Minibinder designs against a CheW-like domain-containing protein

The target was a CheW-like domain-containing protein from Bacteroidota.

Target sequence: MDNKETEYTKDSYLAFRLGGEIFAVSVHKVLEILELQVITKVPHTPQYMRGVINMRGEVIPVVDTRIKFNMSVSDDTVRTVIIVLDLFIKNKKVIIGAVADSVKEVLEITEAQIKDAPEIGSNYNTEFIKGMIKSSDDKFIMLLDIDAVFASEDIELIRDISDINIVNTQVNNL

Starting minibinder: RLEEILEGMNLTLLSESEEDGIYTYEVYDHDRGIKATIKYEKRTDFWYITREVDGFLRFRRLN

Here is the predicted structure of the unmutated complex.
């Protein structure tokens, strides 16, 4: 029963572009897509940490996943977005913004459509790819294991940044 | 729940359909003057809305 039900039910995925590649995450990980806005830098943080934004009174750390994947970092454009993610990693809830070059669409996919990811053929770090989805255009979309992208020290930094700025953000958000 | 979303967001239902446990509600967003799509995944009790504004996809979780 469980196997049959899982294979034939559709789940929704948000497809987005990083560099020349298309990635996807479950919509259950997504809170909102924001247009690119000014990101306040936080000193003495790793290169992947673009800084913070204010989302309705909450401080949201913003990361550049292209740096996490050892991809080339393109300049921001009018298509650049911040995907706000609601993650649960190692028994901790974290909310982050992830920079993406553009957003494509929401796809409805069955588990049977998800293929195993080969480790071949990429100039970037593919260890966080948990599968591939074949689009209607015969292109492949890499299913990202977004929870696995961040190590324990990354999560500690992210939560510290969120906690430290919460009071200031509420005052300044008026 | 759909009724509460429609009233709370000033939306008018245009059509509805269902396929494989996913309900699709095409709506008119009176505040923005555009069409939008509400999705409901029955298996997970998950609601979200999408819009296209000036060629950009917008997404927001509703629960």
């Amino acid at each position: 029963m469980d196997n049959k039900e899982t294979e034939y039910t559709k789940d929704s995925y948000l497809a987005f572009r990083l560099g020349g590649e298309i990635f996807a995450v479950s919509v259950h990980k997504v809170l909102e897509i924001l247009e690119l806005q000014v990101i306040t830098k936080v000193p003495h943080t790793p290169q992947y940490m673009r800084g913070v934004i204010n989302m309705r009174g909450e401080v949201i750390p913003v990361v550049d996943t292209r740096i996490k994947f050892n991809m080339s970092v393109s300049d921001d454009t009018v298509r650049t977005v911040i995907i706000v993610l609601d993650l649960f990693i190692k028994n901790k809830k974290v909310i982050i913004g992830a920079v993406a070059d553009s957003v494509k669409e929401v796809l409805e996919i069955t588990e049977a459509q998800i293929k195993d990811a080969p480790e071949i053929g990429s100039n970037y770090n593919t260890e966080f790819i948990k599968g591939m989805i074949k689009s209607s255009d015969d292109k492949f979309i890499m299913l990202l294991d977004i929870d696995a992208v961040f190590a324990s020290e990354d999560i500690e930094l992210i939560r510290d940044i969120s906690d430290i700025n919460i009071v200031n953000t509420q005052v300044n958000n008026l | 729940r759909l009724e509460e979303i429609l009233e709370g967001m000033n939306l008018t239902l245009l059509s509805e359909s269902e396929e494989d446990g996913i309900y699709t509600y095409e709506v008119y967003d009176h505040d923005r003057g555009i069409k939008a799509t509400i999705k409901y995944e029955k298996r997970t009790d998950f609601w979200y809305i999408t819009r296209e504004v000036d060629g950009f996809l917008r997404f927001r979780r509703l629960n």

All structures and all changes in binding described here came from computation, not from measurement.

The first design carried the binder mutation Y48S, which was predicted to impair binding. From the binder's fourth strand, Tyr48 had hydrogen bonded to the target's Ser12 and rested against Val27 and Val106. Serine, probably too short to reach them, made no lasting contact, and the binder's Phe59 also lost touch with target Leu31. The starting sequence remained the template, the best design so far and the basis for further mutations.

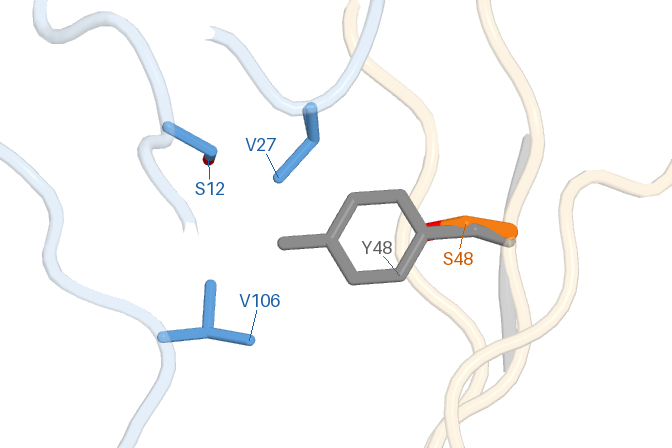
Y48S near Ser12, Val27 and Val106, with the old side chain in gray, the new one in orange and target residues in blue. Dashes in these pictures mark polar contacts in a single prediction; the description keeps to bonds found in a majority of the models.

With I22S, F46N and L57N together, the modelled interaction became much weaker. In the template, Ile22 lay against the target's Lys10 and Glu108, Phe46 against Val27 and His28, and Leu57 against Val103 and Glu105. Making these hydrophobic side chains polar plausibly removed useful packing, but the binder could not be placed reliably, so the new contacts were unknown.

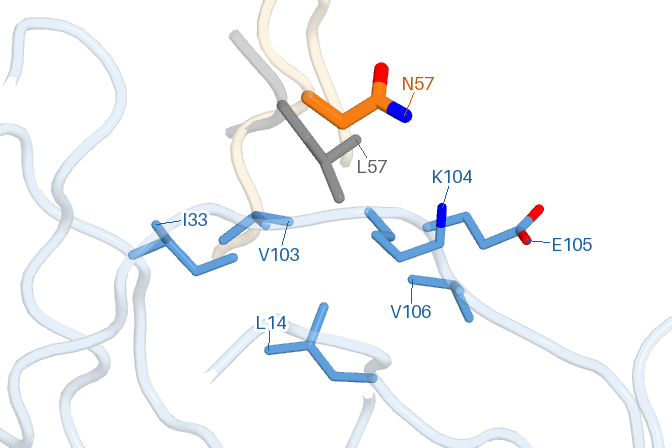
L57N with target Leu14, Ile33 and Val103 to Val106.

R58W, in the binder's fifth strand, was predicted to improve binding. Arg58 had formed a salt bridge with the target's Glu35, whereas tryptophan lay across Ile33, Leu34, Glu35 and Val81. Covering this largely hydrophobic patch with a broad ring was probably worth more than an exposed charge pair. This design became the template.

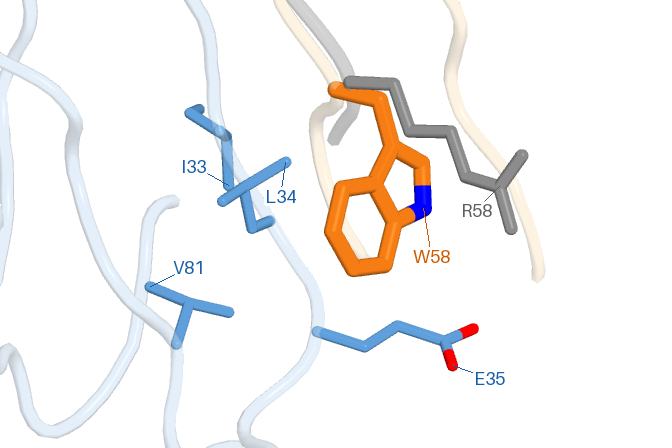
R58W with target Ile33, Leu34, Glu35 and Val81.

E41Q left predicted binding essentially unchanged. Glu41, in the third strand, had hydrogen bonded to the target's Ser12 and His28, and glutamine kept only the bond to Ser12. Neither the negative charge nor the bond to His28 appeared essential. The template kept Glu41.

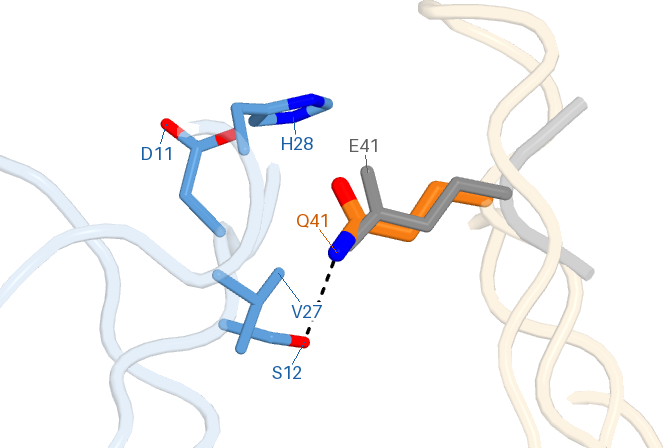
E41Q with target Asp11, Ser12, Val27 and His28.

Combining K39R, R43K and F46T weakened the modelled interaction. The swaps between basic residues preserved the salt bridges from position 39 to the target's Glu108 and from position 43 to Asp11, although Lys43 lacked the arginine's contact with Thr9. Thr46 still touched target His28 but no longer reached Val27, and the binder's Glu41 lost its hydrogen bond to His28. Any of these losses could have contributed, and the mutations were dropped.

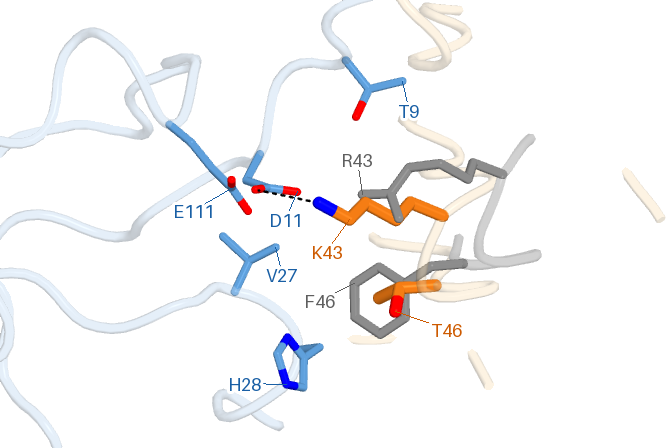
R43K and F46T with target Thr9, Asp11, Val27 and His28.

F59A was predicted to impair binding. The ring of Phe59 had sat among the target's Val27, Val30, Leu31 and Ile33, while its backbone hydrogen bonded to that of Ile33. Alanine retained the backbone bond but touched only Ile33. Backbone pairing apparently could not make up for leaving the hydrophobic cluster uncovered, and Phe59 stayed.

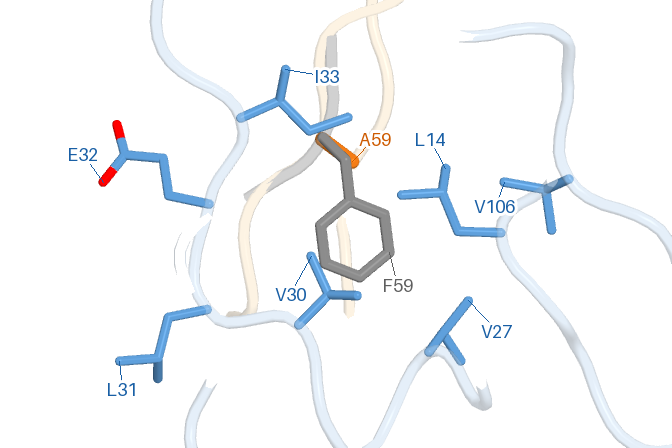
F59A with target Leu14, Val27, Val30, Leu31 and Ile33.

A much weaker modelled interaction followed from I22L, F46L and L57P. The new leucines kept their predecessors' partners, target Glu108 for position 22 and Val27 and His28 for position 46. Pro57 held on to Val103 but lost Lys104 and Glu105. Next to it, contact with target Val81 passed from the binder's Trp58 to Phe56, which left Arg79; elsewhere, binder Asp20 gained a backbone hydrogen bond with Lys10. Proline lacks a backbone NH and fits poorly in strands, so it may have distorted the fifth strand, though its effect was not isolated. The template was unchanged.

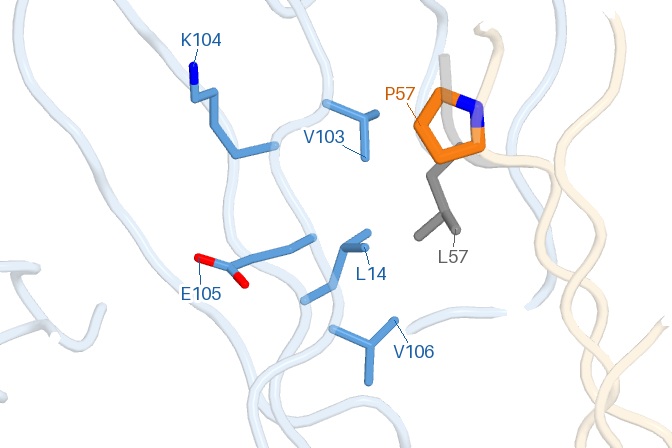
L57P with target Leu14 and Val103 to Val106.

On its own, F46H was predicted to impair binding severely. Phe46, in the fourth strand, had covered the target's Val27 and His28, but histidine touched only His28, and the binder's Arg43 lost contact with Thr9. A more polar ring was probably a poor partner for the valine. That did not fully explain the size of the drop, since the Thr46 design had also lost Val27 and suffered less. Phe46 was retained.

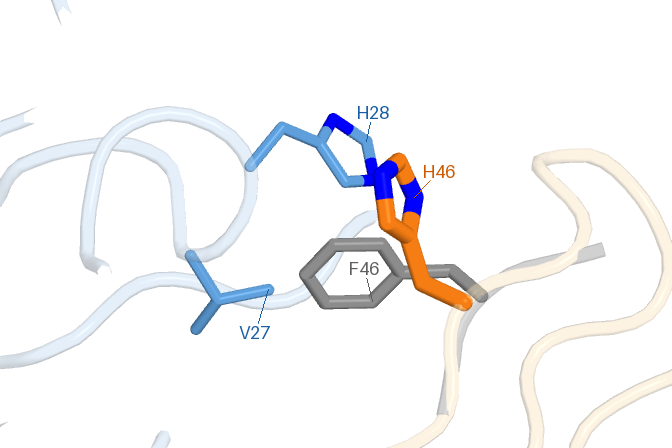
F46H with target Val27 and His28.

The design with T44N, W58V and F59M was also predicted to bind far more weakly. Thr44 had rested on the target's His28 from a loop, and Trp58 and Phe59 had covered the hydrophobic surface around Ile33. No trustworthy arrangement of the complex emerged. Losing both aromatic rings was a likely cause, given the earlier results at these positions, and the design was set aside.

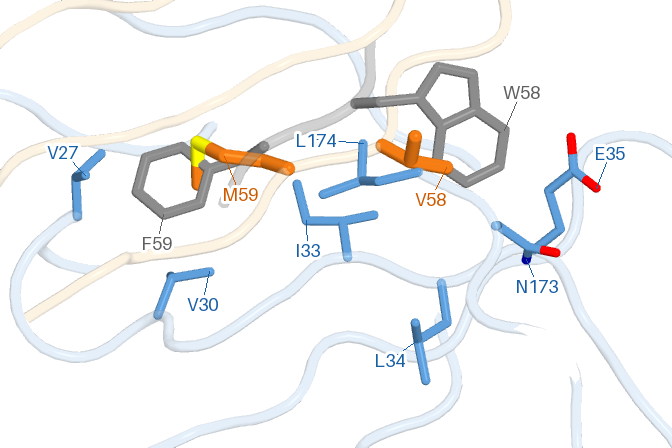
W58V and F59M with target Val27, Val30, Ile33, Leu34 and Glu35.

Y48W, F56W and R60Y together made little difference to predicted binding. Tyr48 touched only the target's Val106 in this template, while Trp48 lay on Ser12 and Val27 instead. Trp56 kept the contact Phe56 had with Arg79 and added Ser102, and Tyr60 rested on Glu32 as arginine had. The binder's Glu41 lost its hydrogen bond to Ser12. The larger rings seemed to fit without a net benefit and were not adopted.

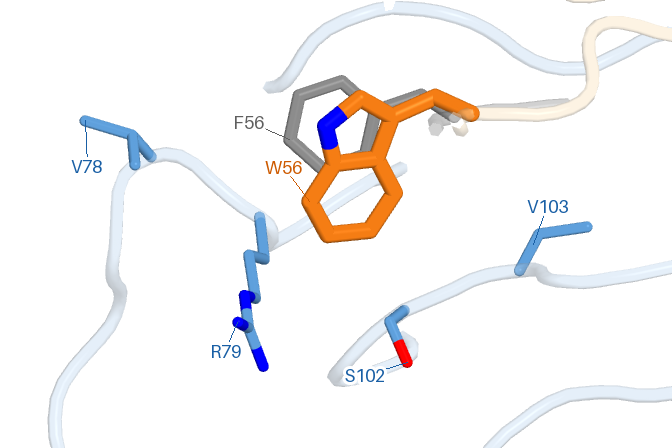
F56W with target Val78, Arg79, Ser102 and Val103.

F46I, F59N and R61K greatly weakened the modelled interaction. They removed both phenylalanines around the target's Val27, along with Arg61, which had packed and paired backbones with Leu31 and formed a salt bridge with Asp86. The binder's position was too uncertain to assign new contacts. Both phenylalanines had already been sensitive to single mutations, so the result said little about lysine at 61. None was kept.

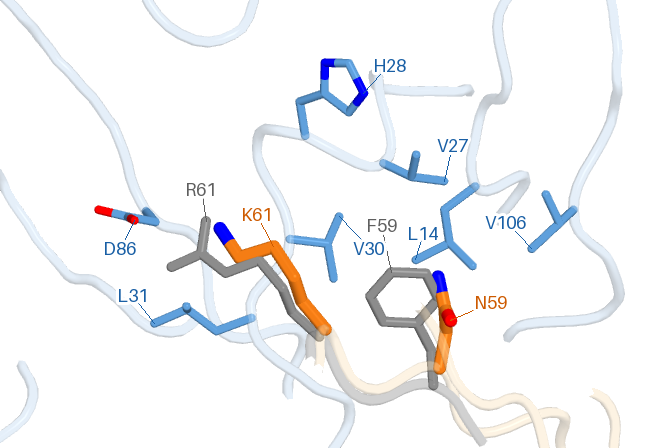
F59N and R61K, laid onto the template's pose, with target Val27, His28, Val30, Leu31 and Asp86.

With T44S, E52T and F56Q, the modelled interaction grew stronger. Ser44 hydrogen bonded to the target's His28, which threonine had merely touched. Where Phe56 had leaned on Arg79, Gln56 hydrogen bonded to the backbones of Arg79 and Val103 and lay against Ser102. Position 52 had no persistent target contact before or after. The binder's Asp54 also gained a backbone hydrogen bond to Arg79, and Phe59 reached Leu14. Satisfying polar groups on the target may have explained the gain, but no single mutation could be credited. All three entered the template.

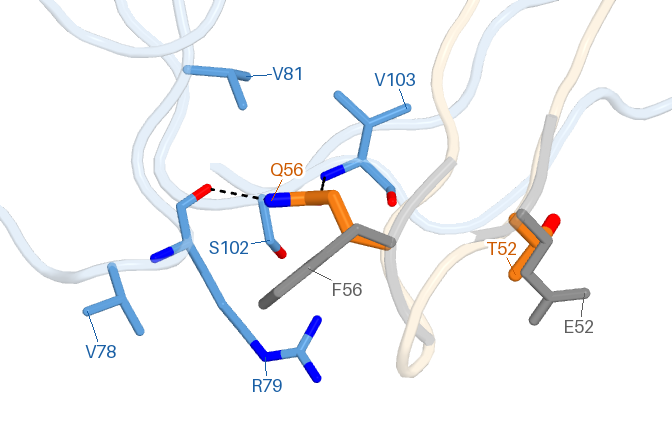
F56Q and E52T with target Val78, Arg79, Val81, Ser102 and Val103.

Y48F was predicted to impair binding sharply. Tyr48 had packed against the target's Val106, whereas phenylalanine only grazed Val27. The binder's polar contacts shifted too: Lys39 lost its salt bridge to Glu108, Glu41 its hydrogen bond to His28, and Arg61 its salt bridge to Asp86. Binder Arg43 picked up target Ser12 and Glu108, while Glu41 came unfavorably close to the like charge of Glu108. The hydroxyl may have helped seat the binder, but it made no steady bond to the target in this template, and the tryptophan design had managed without it. The contacts left the cause unclear, and Tyr48 stayed.

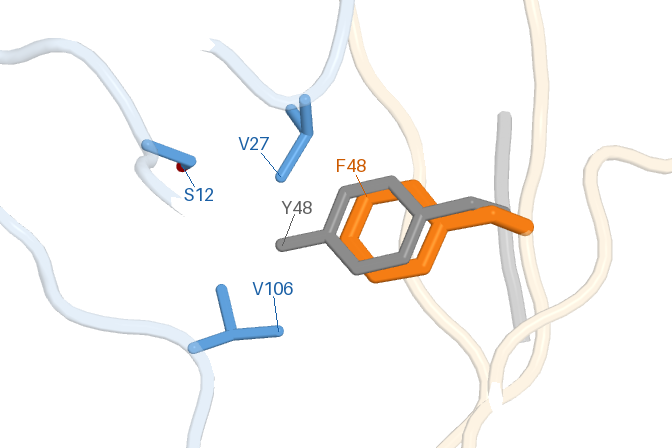
Y48F with target Ser12, Val27 and Val106.

Y48F combined with Q56L and R60Q likewise gave a far weaker modelled interaction. Phe48 again traded the target's Val106 for Val27. Leu56 touched Arg79 but could not reproduce glutamine's side-chain hydrogen bonds, and Gln60 only brushed Leu31 and Glu32. The binder's Leu57 lost its backbone bond to Val103, and Phe59 its contact with Leu14. Because Y48F alone had caused a large drop, the cost of the other mutations could not be judged. The template stood.

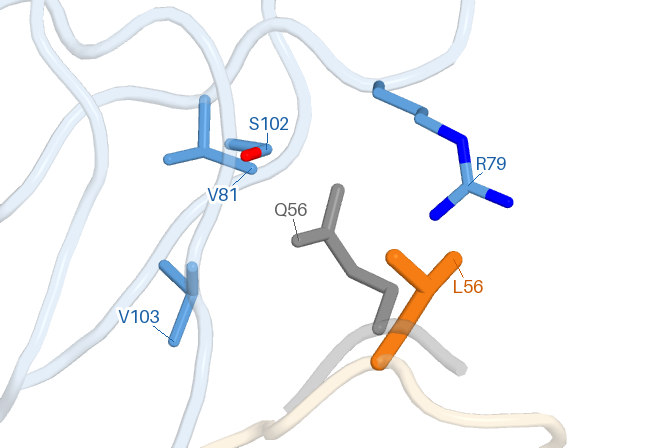
Q56L with target Arg79, Val81, Ser102 and Val103.

Predicted binding held about level with E19K, V53I and R60Q. Reversing the charge at position 19, in the first strand, removed a salt bridge to the target's Lys10, which therefore seemed dispensable. Neither Val53 nor Ile53 engaged the target consistently, and Gln60 lay on Glu32 as Arg60 had. These mutations were not carried forward.

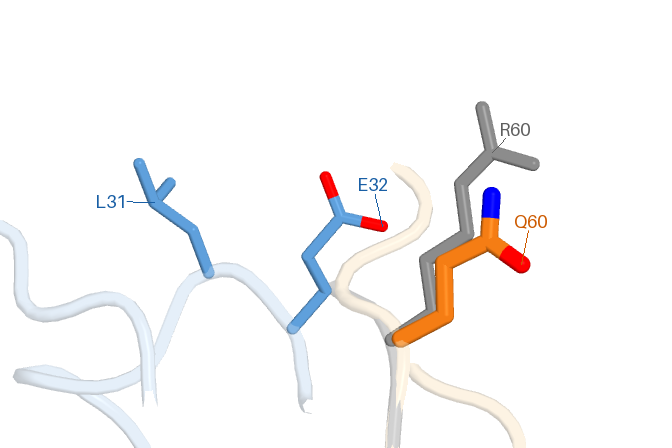
R60Q with target Leu31 and Glu32.

L57F produced no clear change in the modelled interaction. Leu57 had touched the target's Val103 and Glu105 and paired with the backbone of Val103. Phenylalanine spread over Leu14 and the stretch from Val103 to Val106, and the binder's Phe59 also reached Val106, but the backbone bond was no longer seen. Wider packing may have been offset by poorer strand pairing. Leu57 was kept.

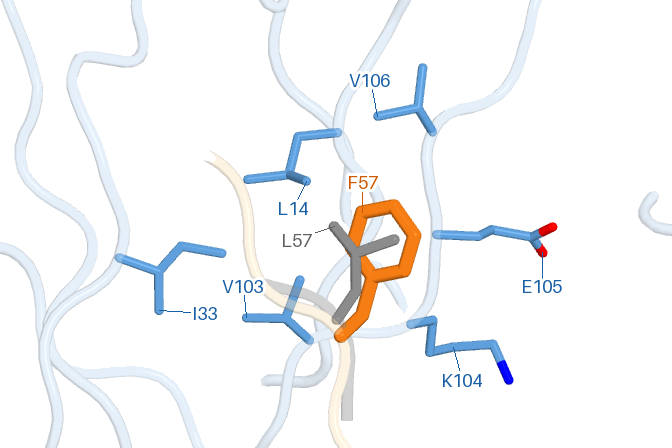
L57F with target Leu14, Ile33 and Val103 to Val106.

R60Q alone was predicted to leave binding about the same. Arg60 had rested on the target's Glu32 without a steady salt bridge, and glutamine made only glancing contact with Leu31 and Glu32. Position 60 apparently contributed little, in keeping with the earlier tolerance of tyrosine. The template kept arginine.

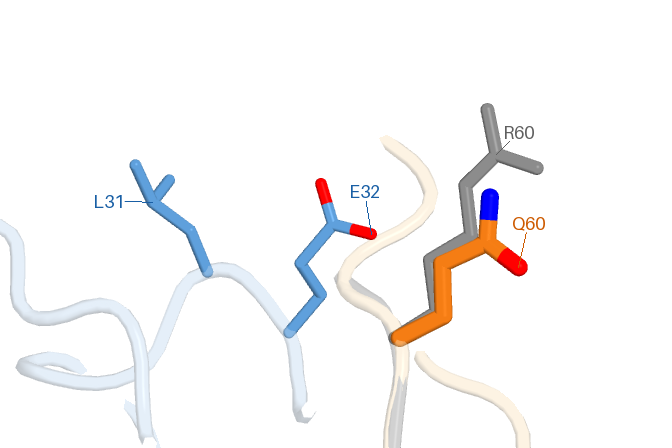
The single mutation R60Q with target Leu31 and Glu32.

The best design overall carried T44S, E52T, F56Q and R58W. It was predicted to bind far better than the starting minibinder, with a confidently modelled interface.

Best design: RLEEILEGMNLTLLSESEEDGIYTYEVYDHDRGIKATIKYEKRSDFWYITRTVDGQLWFRRLN

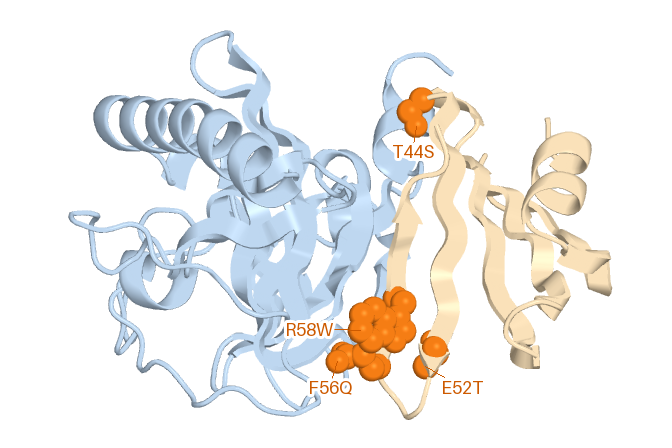
The whole complex, with the target in pale blue, the binder in pale orange and side chains that differ from the start as orange spheres.

For this target, the predictions favored a binder strand that paired with the backbone at Leu31, Ile33 and Val103 and laid large hydrophobic side chains on the surface nearby. They favored tryptophan at binder position 58 over the target's Ile33, Leu34 and Val81, phenylalanine at 59 in the cluster around Val27 and Ile33, phenylalanine at 46 against Val27 and His28, and tyrosine at 48 beside Val106. Leucine and phenylalanine served about equally at 57. Hydrogen bonding from the binder's Ser44 to His28 and from Gln56 to the target backbone was favored as part of a group that included Thr52. The binder's Lys39, Arg43 and Arg61 paired with target Glu108, Asp11 and Asp86, though none was mutated alone, while the charges at 19, 41 and 60 appeared to matter little. The predictions argued against histidine at 46, serine or phenylalanine at 48 and alanine at 59 and, from combined mutations only, against proline at 57 and smaller or more polar replacements across the hydrophobic contacts.